Changes to a minibinder against SsrA-binding protein

The target is SsrA-binding protein from Verrucomicrobiales.

Target sequence: MSDEISKNRKARHEYHILETYEAGMELKGTEVKSIRAGKVNIADSFARVEKGQLFLYGCDIQPWETAGSWFQHQSRRPRRLLVHKSEILKLDLQTSQKGCTLVCLRMYWHNRKVKVEIGVAKGKTHTDKRHALKDQVEKREAQREMSRFNKGR

Starting binder sequence: QTEEEEEDEEVMRLMVEIASEKLEAGKMTKKDLRRIVRSYVGASPSMAKAYKKYAPELAKLLQ

This is the structural model for those sequences.
């Protein structure tokens, strides 16, 4: 894929992908520049629906320009994913099923805009305890990052 | 009625339709539906208004 920015090989290894959705991503201009330079890592990323909106967490986009502190504090901010409200609802209802999570499978250019492929994923391991723990860890990370973002740091 | 309000009513209508199917098929629990309803009611005033229109139907699913 000549338009591919990043692919999440870890997700393809760890999960059965049940369904996929394309989403836009709400980005700052400096983040678009960093993505164009290949300074992005989606390996640890996950998505969650929060109050009818879809957010991507754990997506590392390095700050653009060498302003020092830019590298350390904004790289993994929560980013709103742009999909129709009906699709967000469908994702929310699908992930109510035990053992399902939302992962970012790949990031790519489409018509000069950044798009992501979000997968409804079920772990290949059959340990329900591990899935419950992972979900709690992701929930805590999302809550922490959203709280920091809302407070402006 | 605004465009946002029309969209949110359609979201609530879809919630009733899809949740009914998943509950009947055993692919969703009433606890999960209750959580999702609370999440959407809290999302905006427009969504809360849409919820009121579909509250009787959601109540039937949750009984």
């Amino acid at each position: 894929m000549s338009d591919e920015i990043s692919k999440n090989r870890k997700a393809r290894h760890e999960y059965h992908i049940l369904e996929t959705y394309e989403a836009g991503m709400e980005l700052k201009g400096t983040e678009v520049k960093s993505i164009r330079a290949g300074k992005v890592n989606i390996a640890d990323s996950f998505a969650r629906v929060e109050k009818g909106q879809l957010f991507l967490y754990g997506c590392d986009i390095q700050p653009w320009e060498t302003a020092g502190s830019w590298f350390q504090h904004q790289s993994r901010r929560p980013r709103r994913l742009l999909v129709h409200k009906s699709e967000i609802l469908k994702l929310d209802l699908q992930t109510s099923q035990k053992g399902c999570t939302l992962v970012c499978l790949r990031m790519y250019w489409h018509n000069r805009k950044v798009k992501v492929e979000i997968g409804v994923a079920k772990g290949k391991t059959h340990t329900d305890k591990r899935h419950a723990l992972k979900d709690q860890v992701e929930k805590r990370e999302a809550q922490r990052e959203m709280s920091r973002f809302n407070k402006g740091r | 009625q605004t465009e946002e309000e029309e969209e949110d009513e359609e979201v609530m209508r879809l919630m009733v339709e899809i949740a009914s199917e998943k509950l009947e098929a055993g692919k969703m629990t009433k606890k999960d539906l209750r959580r999702i309803v609370r999440s959407y009611v809290g999302a905006s005033p427009s969504m809360a208004k849409a919820y009121k229109k579909y509250a009787p139907e959601l109540a039937k699913l949750l009984q």

All structures and all shifts in binding described here are computed predictions, and none has been checked by experiment.

Step 1. The starting design is the first template, meaning the best design so far. The change p.Asp32Thr alters a residue in the binder's second helix that rests against target Ser96. Predicted binding is about the same, and the change is not kept. Threonine meets the same serine, which suggests that this contact does not need a negative charge.

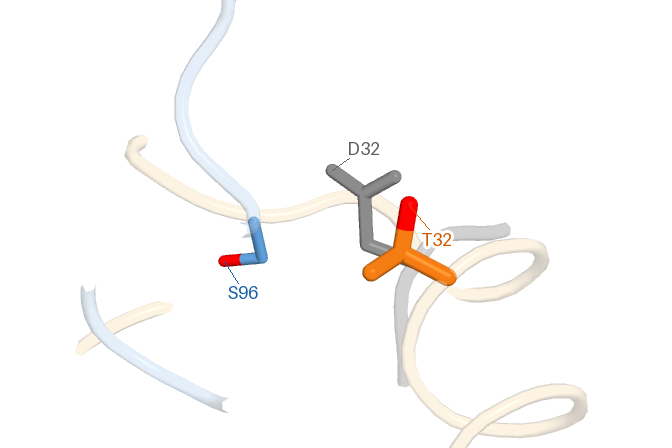
The change p.Asp32Thr beside target Ser96, with the old side chain gray, the new one orange and the target's residues blue. Only one of the repeated predictions is pictured each time, with dashes for its possible hydrogen bonds; the discussion ignores those that don't recur across predictions.

Step 2. Also in helix 2, p.Ile36His replaces an isoleucine lying against target Asp92 and Leu93. The variant is predicted to bind far worse. Histidine keeps both contacts and hydrogen bonds to target Asp92 and Ser96. Elsewhere, binder Glu7 reaches target Lys85 and binder Tyr40 bonds to Asp92, while binder Asp32 leaves Ser96. The added bonds may not repay the cost of burying a rigid, polar ring.

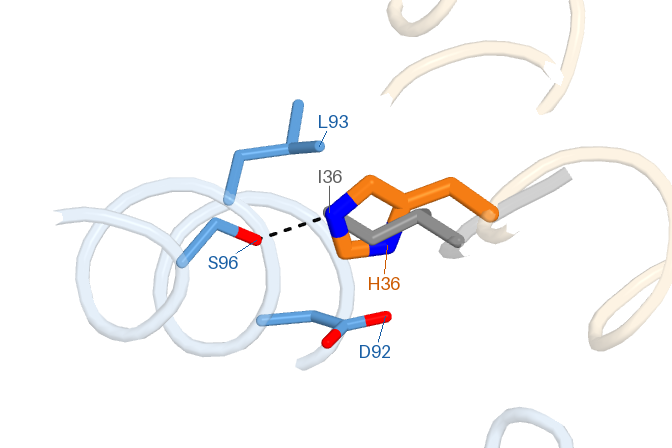
The change p.Ile36His with target Asp92, Leu93 and Ser96.

Step 3. The pair p.Glu7Asp + p.Ile18Val shortens two side chains in binder helix 1, where Glu7 grazes target Lys85 and Ile18 leans on target Leu93. By the score, the result is far inferior to the template. The binder can no longer be placed reliably on the target, so there are no contacts to show which change is responsible.

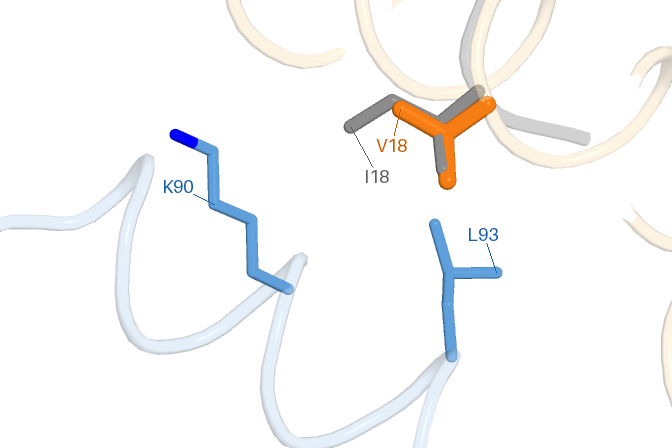
The change p.Ile18Val with target Lys90 and Leu93.

Step 4. In p.Lys22Met + p.Arg35Val, the outgoing helix 1 lysine touches target Leu93, and the helix 2 arginine only brushes target Asp92 and Ser96. The score is about level, and the template stays. Met22 spans target Leu93 and Gln97, while Val35 makes no lasting contact. Binder Tyr40 gains a hydrogen bond to Asp92, but binder Ala43 loses target Lys51, so gains and losses may cancel.

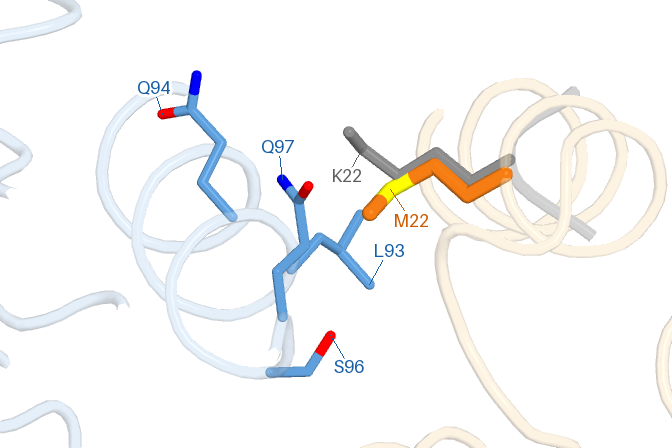
The change p.Lys22Met with target Leu93, Gln94, Ser96 and Gln97.

Step 5. With p.Lys22Val + p.Ser39Trp, the binder exchanges the lysine beside target Leu93 and a helix 2 serine that hydrogen bonds to the backbone of target Lys51. This variant is predicted to bind much worse, and no dependable bound arrangement emerges. Tryptophan might crowd the target loop, but its effect cannot be separated from that of the valine.

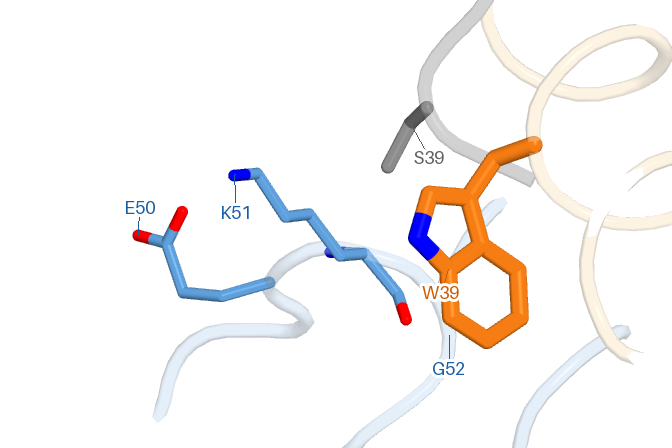
The change p.Ser39Trp with target Glu50, Lys51 and Gly52.

Step 6. The combination p.Lys22Met + p.Ala43Leu replaces the same lysine at target Leu93 and a helix 2 alanine touching target Lys51. It is predicted to bind better and becomes the template. Met22 lies along target Leu93 and Gln97, and Leu43 covers target Lys51 and Gly52. Binder Tyr40 trades its Gly52 contact for a hydrogen bond to target Asp92, binder Ile36 leaves Asp92, and binder Ser39 loses its backbone bond. Wider nonpolar coverage probably helps. Since Met22 brings no net gain in step 4, Leu43 is the likelier source, though neither change is tested alone.

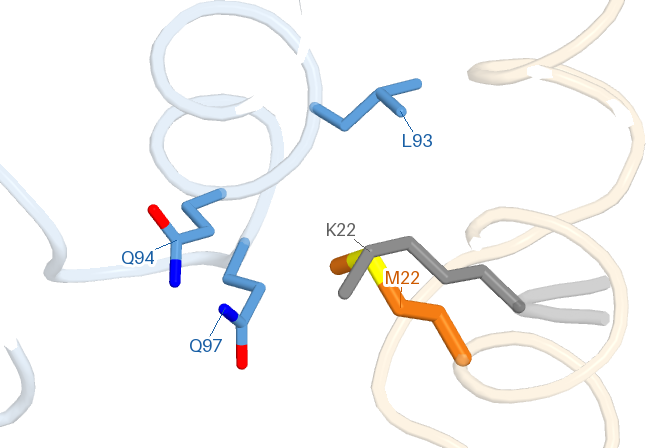
The change p.Lys22Met with target Leu93, Gln94 and Gln97.

Step 7. In helix 1, p.Glu4Asp + p.Val11Ser alters a glutamate that skims target Lys85 and a valine seated against target Lys85 and Leu89. Predicted binding is far worse. Asp4 has no stable partner, and Ser11 makes only faint contact with target Lys85, Ser86 and Leu89. Loss of the valine's nonpolar packing is a plausible cause, although Asp4 may contribute.

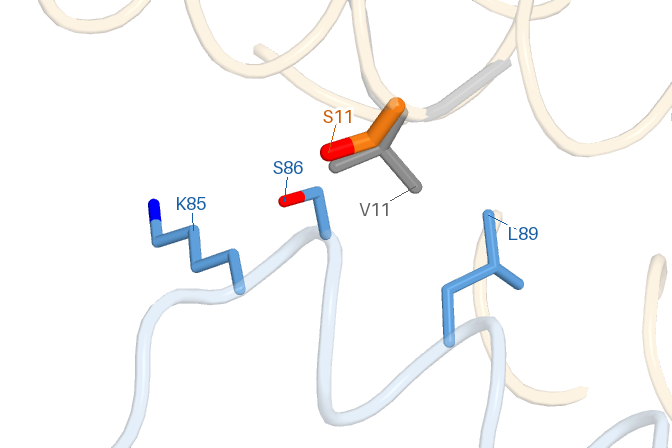
The change p.Val11Ser with target Lys85, Ser86 and Leu89.

Step 8. The change p.Met15Leu concerns a helix 1 residue that sits against target Leu89. It scores much like the template and is not adopted. Leucine holds the same contact, so either nonpolar side chain seems adequate.

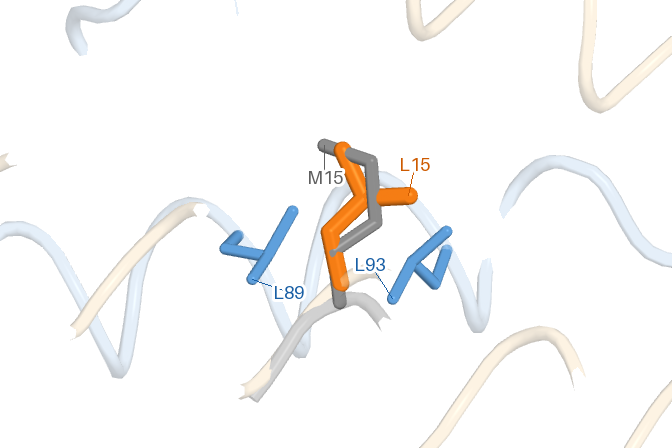
The change p.Met15Leu with target Leu89 and Leu93.

Step 9. Next, p.Val11Met + p.Lys27Ala replaces the valine on target Lys85 and Leu89 and a binder loop lysine resting on target Gln97. The pair is far inferior by the score. Met11 retains both of the valine's partners, whereas Ala27 hardly reaches Gln97. Methionine may fit the space poorly, or the weakened loop contact may matter, and the contacts do not settle which.

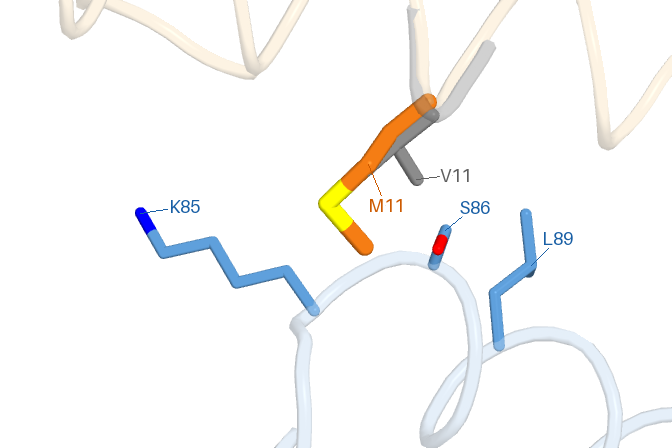
The change p.Val11Met with target Lys85, Ser86 and Leu89.

Step 10. In helix 2, p.Tyr40Trp replaces a tyrosine that touches target Leu89 and hydrogen bonds to target Asp92. Superior by the score, this variant is carried forward as the template. Tryptophan preserves both interactions and adds target Gly52, Lys85 and Ile88, while binder Ile36 regains Asp92. The larger ring probably fills the space between the target's loop and helix while still offering a hydrogen bond donor.

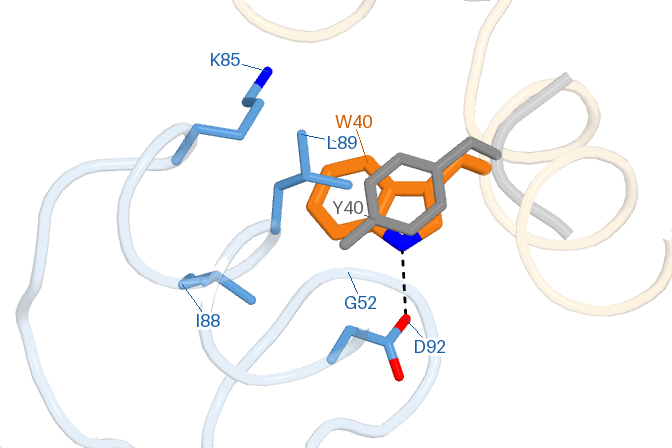
The change p.Tyr40Trp with target Gly52, Lys85, Ile88, Leu89 and Asp92.

Step 11. The change p.Leu14Ala trims a helix 1 side chain in glancing contact with target Ser86, Leu89 and Lys90. Predicted binding hardly moves, and the template stands. Ala14 just reaches Leu89. Binder Val11 and Met15 pick up target Ser86 and Leu93 respectively, and binder Leu43 loses target Gly52. Leu14 appears to add little that its neighbors cannot supply.

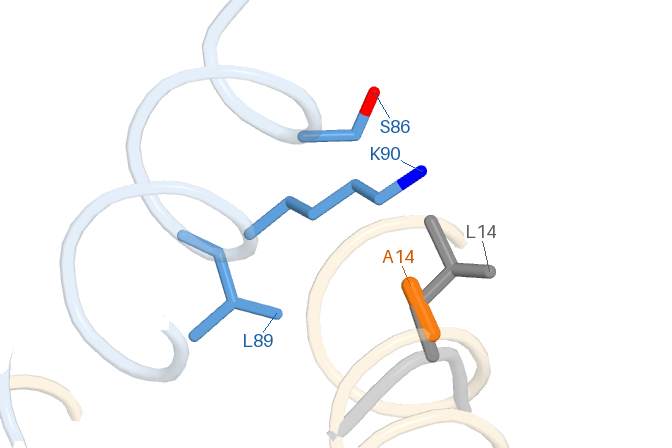
The change p.Leu14Ala with target Ser86, Leu89 and Lys90.

Step 12. In the binder loop, p.Lys27Gln swaps the lysine that lies against target Gln97. The variant is equivalent by the score and is set aside. Glutamine maintains the contact, suggesting that it depends more on reach than on charge.

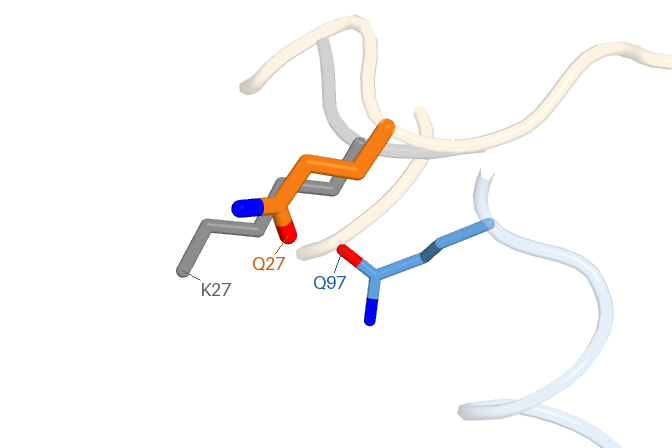
The change p.Lys27Gln with target Gln97.

Step 13. The change p.Ala55Arg falls in binder helix 3, where alanine has no consistent contact with the target. Binding is predicted to be similar, so alanine stays. Arginine finds no partner either, presumably because the position lies outside the interface.

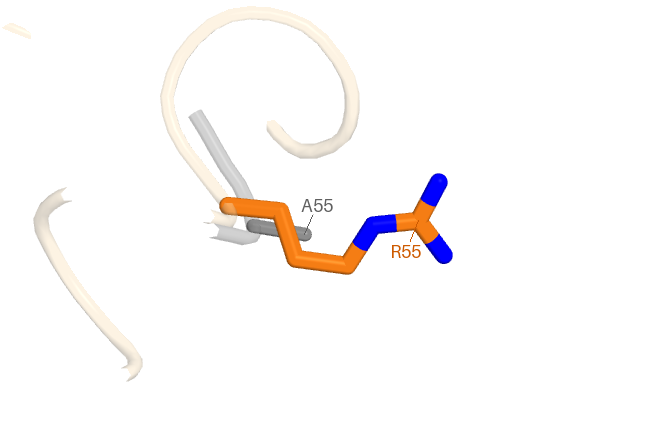
The change p.Ala55Arg, with no target residue near enough to draw.

Step 14. With p.Ser39Glu, an acid replaces a helix 2 serine that has no regular target partner in the current template. The score is essentially unchanged, as is the template. Glu39 sits near the like charge of target Asp92, and exposure to water may soften the repulsion.

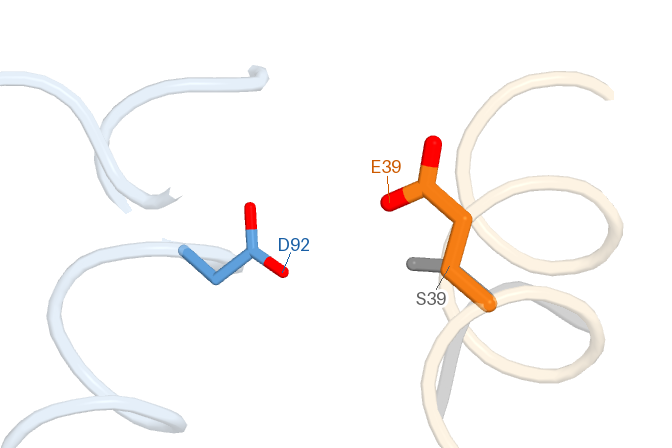
The change p.Ser39Glu with target Asp92.

Step 15. The change p.Trp40Phe replaces the ring that contacts target Gly52, Lys85, Ile88 and Leu89 and bonds to target Asp92. The variant is predicted to bind about as well, and Trp40 is retained. Phenylalanine keeps Gly52, Ile88 and Leu89 but gives up Lys85 and the hydrogen bond. Binder Arg35 forms a salt bridge with Asp92, and binder Val11 and Ser39 meet target Ser86 and Lys51 respectively, while binder Glu7 leaves Lys85 and binder Leu43 leaves Lys51. The hydrogen bond seems dispensable, perhaps because the salt bridge compensates.

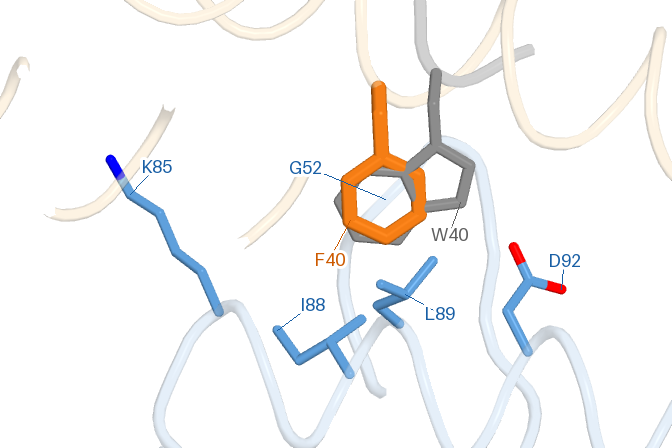
The change p.Trp40Phe with target Gly52, Lys85, Ile88, Leu89 and Asp92.

Step 16. In helix 1, p.Glu10Asp + p.Leu14Ala alters a glutamate with no lasting target contact and the leucine that grazes target Ser86, Leu89 and Lys90. The pair roughly ties with the template by the score and is not kept. Asp10 remains unengaged and the other contacts shift as in step 11, so shortening residue 10 appears to matter little.

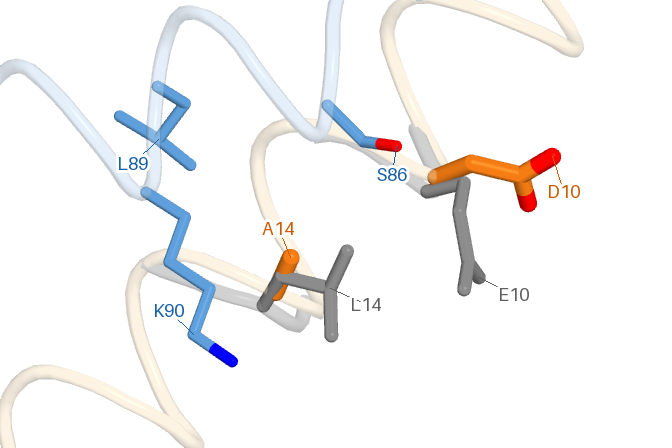
The changes p.Glu10Asp + p.Leu14Ala with target Ser86, Leu89 and Lys90.

Step 17. The pair p.Ile18Thr + p.Ile36Lys replaces binder Ile18, against target Lys90 and Leu93, and binder Ile36, against target Asp92 and Leu93. Predicted binding is comparable, and both isoleucines stay. Thr18 holds only Leu93, while Lys36 keeps both partners and adds a salt bridge to Asp92. Binder Met15 gains Leu93, and binder Met28 gains target Ser96. Unlike the histidine of step 2, lysine has a flexible carbon chain that may pack well while its tip pairs with the acid, possibly offsetting a loss at position 18.

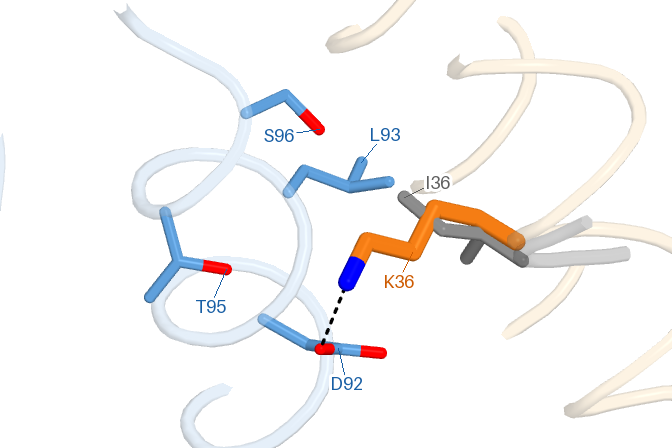
The change p.Ile36Lys with target Asp92, Leu93, Thr95 and Ser96.

Step 18. The combination p.Leu14Tyr + p.Trp40Phe alters the leucine skimming target Ser86, Leu89 and Lys90 and the tryptophan engaging target Gly52, Lys85, Ile88, Leu89 and Asp92. It is predicted to bind far worse, and its position on the target is uncertain. Because Phe40 alone is tolerated in step 15, the bulky Tyr14 is the likely cause, by itself or together with Phe40.

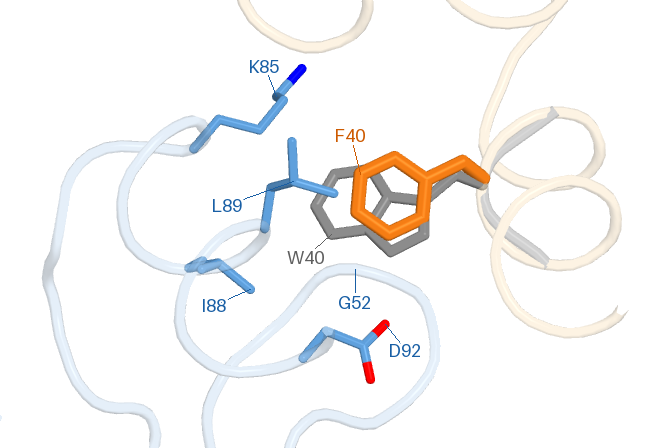
The change p.Trp40Phe, overlaid on the template's pose, with target Gly52, Lys85, Ile88, Leu89 and Asp92.

The best design is the template from step 10, carrying p.Lys22Met + p.Tyr40Trp + p.Ala43Leu. It is predicted to bind far better than the starting design, and its interface is modelled with confidence.

Final binder sequence: QTEEEEEDEEVMRLMVEIASEMLEAGKMTKKDLRRIVRSWVGLSPSMAKAYKKYAPELAKLLQ

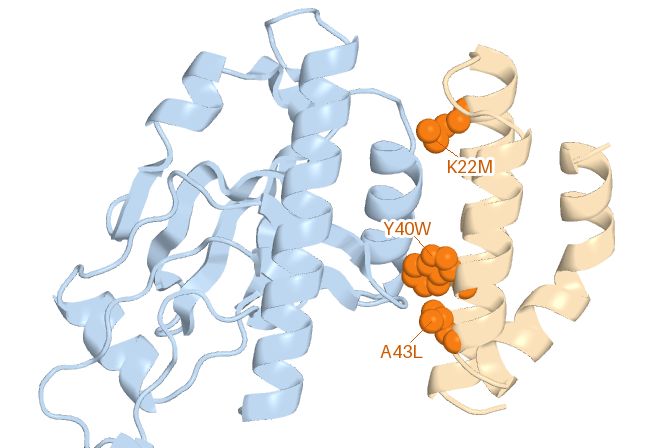
The whole final complex, with the target pale blue, the binder pale orange and the side chains that differ from the start as orange spheres.

The predictions favor a binder that covers target Leu89 and Leu93 with nonpolar side chains, here Val11, Met15, Ile18, Met22, Met28 and Ile36. Binder position 40 suits an aromatic ring reaching target Gly52 and Ile88: tryptophan improves on tyrosine, and phenylalanine does about as well as tryptophan. Binder Leu43, favored together with Met22, extends the coverage over target Lys51 and Gly52. Around this core, binder Glu7 and Asp8 meet target Lys85, the latter through a salt bridge, while binder Lys27 and Asp32 touch target Gln97 and Ser96 respectively.

The modelled binder tolerates Ala14, Leu15, Gln27, Thr32, Glu39, and Thr18 paired with Lys36, without clear gain. The predictions argue against His36, despite its extra hydrogen bonds, and probably against Tyr14. They also favor keeping a compact valine at position 11 and avoiding Asp7 with Val18 or Val22 with Trp39, although this evidence comes only from paired changes.